The target was a clan AA aspartic protease from Armatimonas sp.

Target sequence, possibly a single domain of the protein: MRISGSVSALSAEVTLSLVLSAGNRRDVAFVVDTGFLGALALPEADLERLGWRVFGQTEATLADGSSCTTLVYEARVAWGEGVLRVAALAMGDRPLLGTALLEECHLGIDFTEGGTVQITPLTR

Starting nanobody, numbered sequentially like the target: QVQLQESGGGLVQPGGSLTLSCAASGYTIKYDAMGWFRQAPGKENEGVAAISRSGSSTTYADSVKGRFTISRDNAKDTVYLRMNSLKPEDTAIYYCASNALLYGSSFLAEYWGQGTQVTVSS

The predicted pose of the binder on its target:
Amino acid sequence: MRISGSVSALSAEVTLSLVLSAGNRRDVAFVVDTGFLGALALPEADLERLGWRVFGQTEATLADGSSCTTLVYEARVAWGEGVLRVAALAMGDRPLLGTALLEECHLGIDFTEGGTVQITPLTR
Amino acid sequence: QVQLQESGGGLVQPGGSLTLSCAASGYTIKYDAMGWFRQAPGKENEGVAAISRSGSSTTYADSVKGRFTISRDNAKDTVYLRMNSLKPEDTAIYYCASNALLYGSSFLAEYWGQGTQVTVSS
């Protein structure tokens, strides 16, 4: 399994293949955010268009330090030869990939314009 | 075909302890988040605990926090639920689940086993 992307304007982005509720797939670019401990965060409007269902809510801390209640969606991501079921938080203004998805992975980033971003499993 | 087999249930007095085991066959669990849910007679299913694929993150229902501990051994394809300080309201059939997600009291899973009965009676 390898997830790939590139650096643009010092932002490390990768493309994930999202599995929609109808079963079809859509490629979406995510900013890799090692400070975000969840799996995914997407703007709520994006989540509504993906057709995933809401199954909960949680408290989230916004960039200005305030907190809000945000919806939690059941996300599905193509991951290797399977499909992962993960939580996606309805927050922020762009899609984020957090460390919960990077569990047992190597993240490689060449921080130059057009540099490589790669996520690969740690093999033992 | 994914198969999950729970074991370790039984009859126990209030305040007692049990450890449930869930053995997987037909696949390796190391790529999946795993969990436990339970169903008491006449009640809807209740999520109990979930554990991330590496075991580094765990989530518990409020009703069991501090009393139950979920763990996993990926080398043995086994998930555990250690239950301490058992109460009569913990009486239920306990199911192991694969590809599980627990958020608050909401629980989702793709596959689950036959279940194991836990009875806590005074």

All structures and effects on binding were computed predictions rather than measurements.

The first variant combined S54G in CDR2 with S106Y in CDR3. Ser54 had hydrogen-bonded to target Glu103, while Ser106 had lain against target Phe55 and hydrogen-bonded to its backbone. The pair was predicted to be advantageous and became the parent. Gly54 and its neighbours Gly55 and Ser56 now formed backbone hydrogen bonds to Glu103, and Tyr106 covered target Phe55, Gly56 and Gln57. Either the backbone bonding or the broader aromatic contact could have supplied the gain.

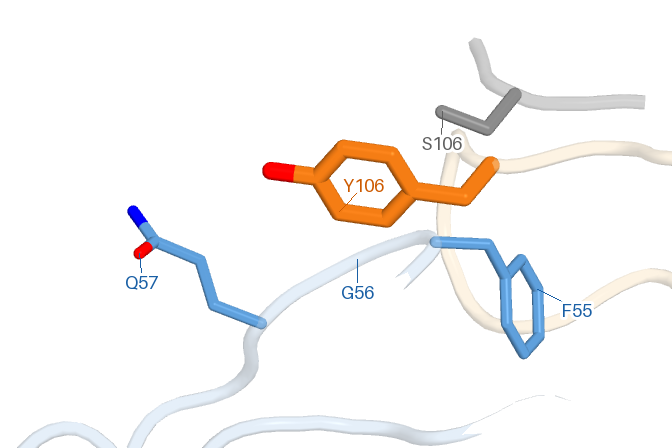
S106Y beside target Phe55, Gly56 and Gln57, with the old side chain in gray, the new one in orange and target residues in blue. The close-ups each come from a single predicted structure, whose polar contacts are dashed; a bond that most other predictions lack is treated as absent in the text.

Y103R replaced a CDR3 ring that rested on target Phe55, Thr58, Val72, Ala87 and Leu89. The mutation was predicted to destabilize the complex. No reliable binding arrangement emerged, but this largely nonpolar patch probably suited a ring better than a charged side chain.

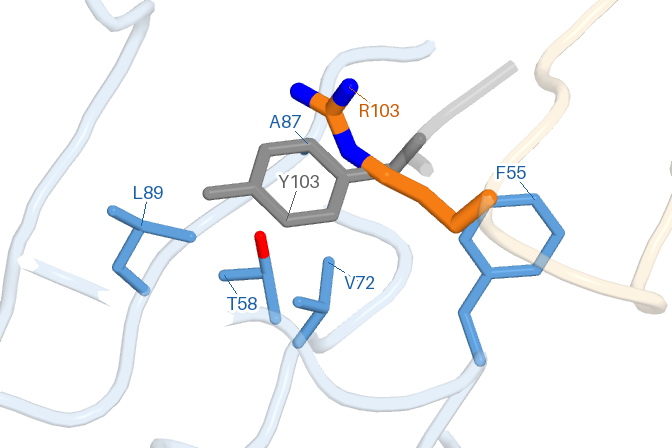
Y103R with target Phe55, Thr58, Val72, Ala87 and Leu89.

In CDR2, S52E removed a hydroxyl that hydrogen-bonded to target Glu103. It was predicted to be severely damaging, and the nanobody could not be placed with confidence. A longer, acidic side chain would plausibly crowd and repel Glu103.

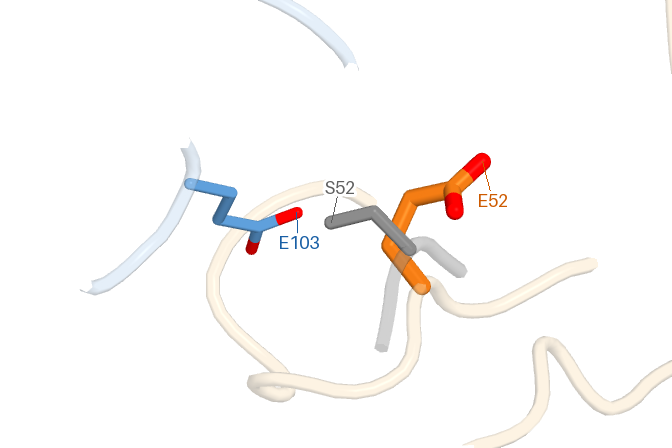
S52E with target Glu103.

G55H added a side chain where the binder's backbone bonded to target Glu103. The prediction was a less stable complex. His55 kept that bond, but binder Arg53 lost one to the Glu103 backbone, suggesting that the added bulk disturbed the loop.

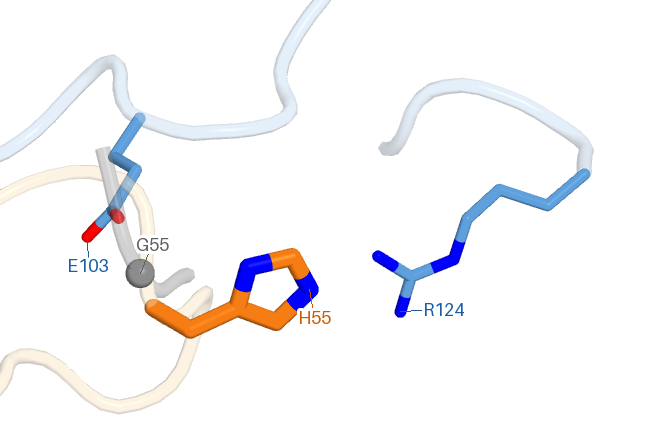
G55H with target Glu103 and Arg124.

L108E changed a CDR3 leucine lying against target Arg53, Phe55, Glu74 and Arg85. This variant was predicted to stabilize the complex and was adopted as the parent. Glu108 formed salt bridges with both arginines and a backbone hydrogen bond to Arg85, which apparently outweighed its proximity to the like-charged Glu74. Elsewhere, binder Tyr31 in CDR1 gained contacts with target Glu81 and Gly82, while binder Arg53 lost its bond to the Glu103 backbone and Tyr103 left Phe55.

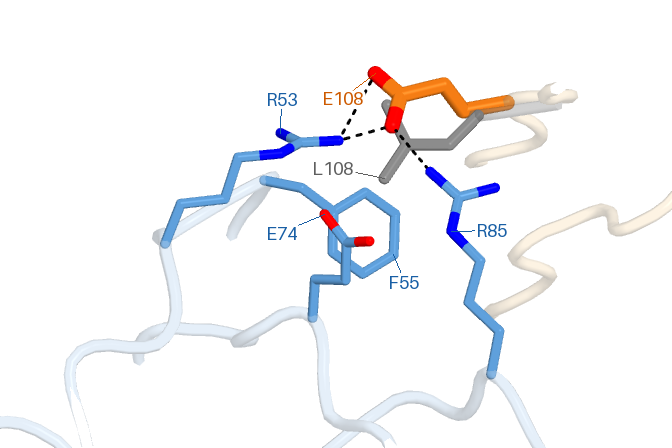
L108E with target Arg53, Phe55, Glu74 and Arg85.

L101Q and E110K were introduced together in CDR3. Binder Leu101 had nestled among target Phe55, Glu74, Arg85, Val86 and Ala87, and Glu110 had formed a salt bridge with target Arg76. The combination was predicted to be highly damaging and gave no dependable model of the complex. Lost hydrophobic packing, charge reversal near Arg76, or both may have been responsible.

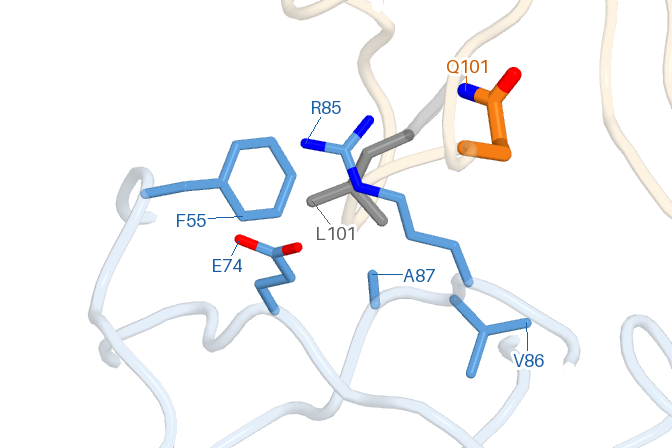
L101Q laid onto the parent's pose, with target Phe55, Glu74, Arg85, Val86 and Ala87.

N99D placed a charge on a CDR3 residue whose backbone hydrogen-bonded to target Arg85. The effect was predicted to be destabilizing. Asp99 retained the bond and pressed against Arg85 without forming a salt bridge. Binder Glu110 came near the like-charged target Glu74 and Tyr31 lost its contacts with Glu81, so the cost may have been indirect.

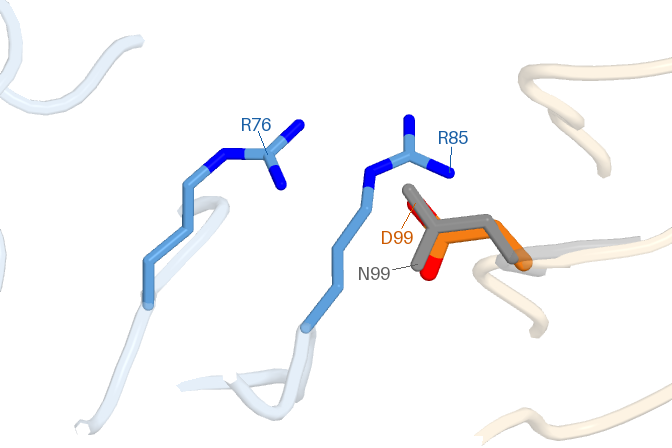
N99D with target Arg76 and Arg85.

L102F enlarged a CDR3 residue that only grazed target Ala87. Predicted to be advantageous, the variant became the next parent. Phe102 merely brushed target Phe55, and Glu108 lost its backbone bond to Arg85, so the contacts did not explain the gain.

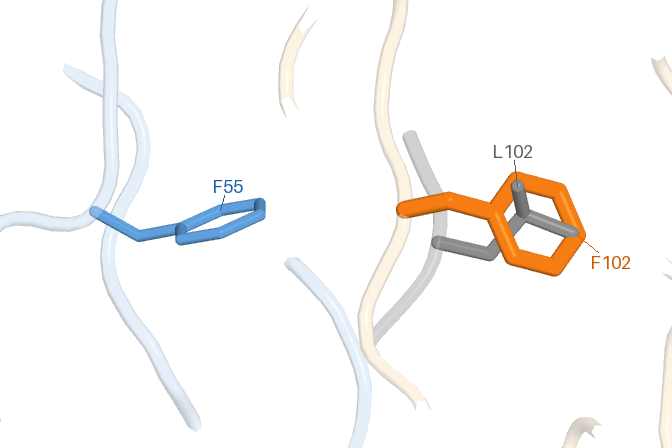
L102F with target Phe55.

E108R reversed the charge that paired with target Arg53 and Arg85, close to Phe55 and Glu74. It was predicted to be damaging. Arg108 stayed against Phe55 and formed a salt bridge with Glu74, but now faced both arginines. Together with L108E, this suggested that the two positive charges dominated the site.

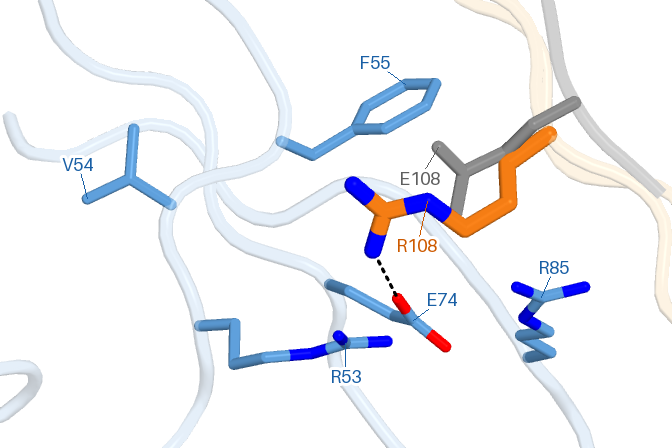
E108R with target Arg53, Val54, Phe55, Glu74 and Arg85.

L101G removed the binder side chain seated among target Phe55, Glu74, Arg85, Val86 and Ala87. Strong destabilization was predicted. Gly101 made no persistent contact, and binder Tyr103 lost Thr58, Val72 and Leu89. The leucine therefore appeared to anchor this stretch of CDR3, although the flexibility of glycine may also have contributed.

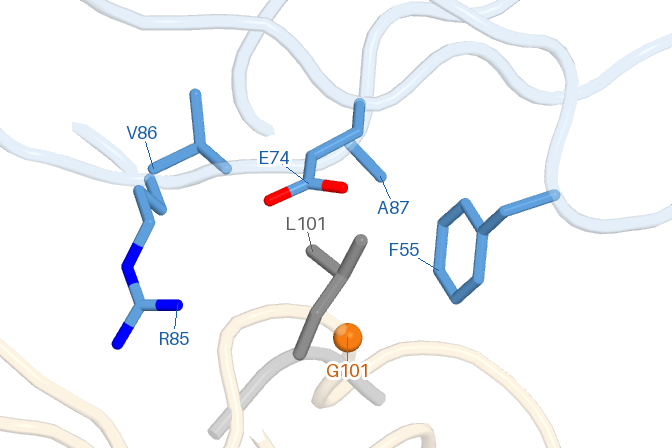
L101G with target Phe55, Glu74, Arg85, Val86 and Ala87.

Y106V shortened the binder residue spanning target Phe55, Gly56 and Gln57. This change was predicted to be very damaging. Val106 reached only Phe55, and binder Tyr31 lost its contacts with target Trp79 and Glu81. A small branched side chain probably could not replace the ring's broad coverage of the strand.

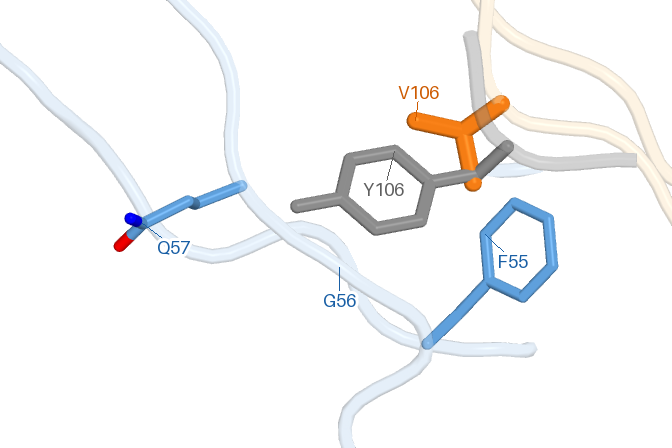
Y106V with target Phe55, Gly56 and Gln57.

The next variant paired R53I in CDR2 with A109Y in CDR3. Binder Arg53 had lain against target Leu84 and hydrogen-bonded to the backbone of target Leu101, whereas Ala109 had scarcely reached Arg85. The pair was predicted to destabilize the complex greatly, leaving its geometry uncertain. Isoleucine could not supply the side-chain hydrogen bond and tyrosine may have been too bulky, but the two effects were not separable.

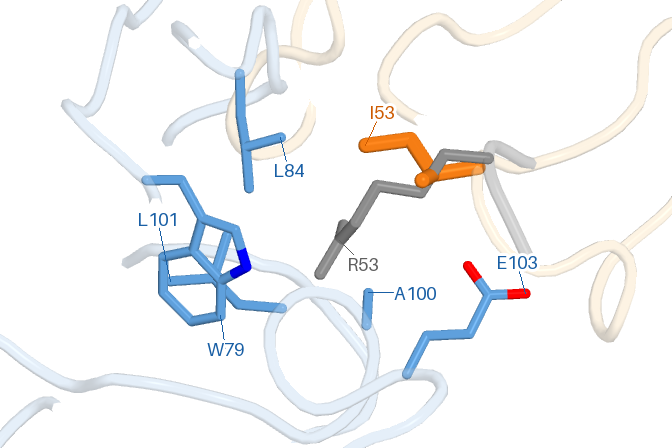
R53I laid onto the parent's pose, with target Trp79, Leu84, Ala100, Leu101 and Glu103.

R53L was combined with Y106S, altering the binder's contacts with target Leu84 and Leu101 and with the strand from Phe55 to Gln57. A large loss of stability was predicted. Leu53 kept the Leu84 contact but not the hydrogen bond, Ser106 hardly met Phe55, and binder Tyr31 lost Glu81 and Gly82. The reduced coverage at position 106 echoed Y106V, although either mutation could have contributed.

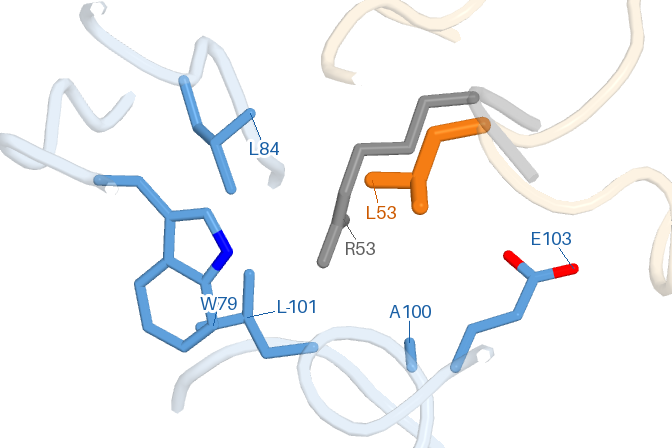
R53L with target Trp79, Leu84, Ala100, Leu101 and Glu103.

L101K with E108D changed both the binder leucine lying between target Phe55 and Val86 and the glutamate bridging target Arg53 and Arg85. This variant was predicted to be severely damaging, and no trustworthy binding mode was found. Lysine may have been a poor fit for a partly nonpolar site beside Arg85, and aspartate may have been too short to reach both arginines.

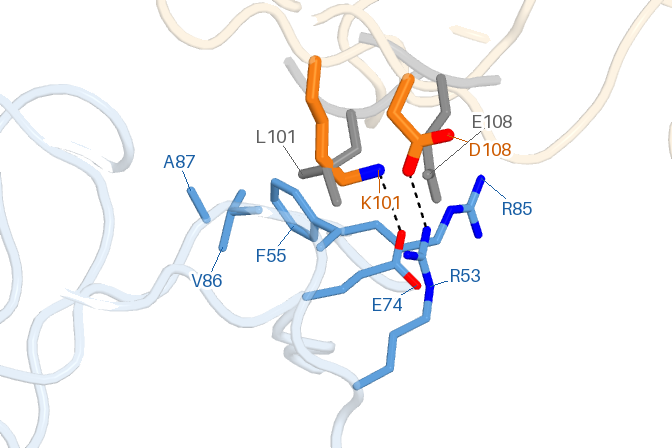
L101K and E108D with target Arg53, Phe55, Glu74, Arg85, Val86 and Ala87.

R53H and Y106N replaced the binder arginine that met target Leu84 and Leu101 and the tyrosine that covered Phe55 through Gln57. Together they were predicted to destabilize the complex. His53 touched Leu84 and contacted Glu103 with a hydrogen bond in place of the one to target Leu101. Asn106 reached only Phe55, and binder Leu101 lost Ala87. The new bond may have partly offset the lost packing, though neither mutation was tested alone.

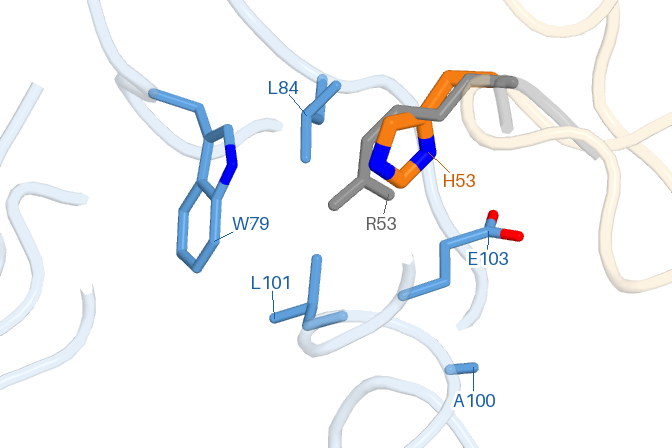
R53H with target Trp79, Leu84, Ala100, Leu101 and Glu103.

The best design carried S54G, L102F, S106Y and L108E. It had a confidently modelled interface and was predicted to form a much more stable complex than the starting nanobody.

Its sequence was: QVQLQESGGGLVQPGGSLTLSCAASGYTIKYDAMGWFRQAPGKENEGVAAISRGGSSTTYADSVKGRFTISRDNAKDTVYLRMNSLKPEDTAIYYCASNALFYGSYFEAEYWGQGTQVTVSS

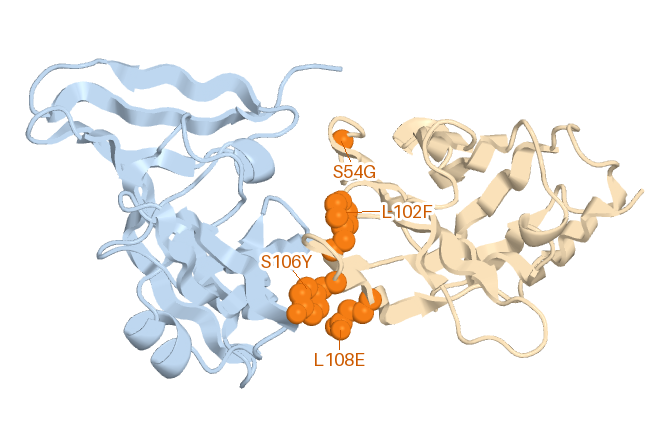
The final complex, with the target in pale blue, the binder in pale orange and side chains that differ from the start as orange spheres.

Overall, the predictions favored hydrophobic and aromatic CDR3 side chains on the target's strands: leucine at binder position 101 between Phe55 and Val86, tyrosine at 103 over Thr58, Val72, Ala87 and Leu89, and tyrosine at 106 along Phe55 to Gln57. They also favored glutamate at 108, pairing with target Arg53 and Arg85, neutral asparagine at 99 and, for unclear reasons, phenylalanine at 102.

In CDR2, the preferred arrangement surrounded target Glu103 with hydrogen bonds from the small residues Ser52, Gly54, Gly55 and Ser56. Binder Arg53 remained against Leu84, although its replacements were tested only alongside other mutations, and Tyr31 in CDR1 covered Trp79, Glu81, Gly82 and Leu84. The predictions argued against an acid at binder position 52 or 99, added bulk at 55, positive charge at 103 or 108, and loss of the large packing side chains at 101 and 106.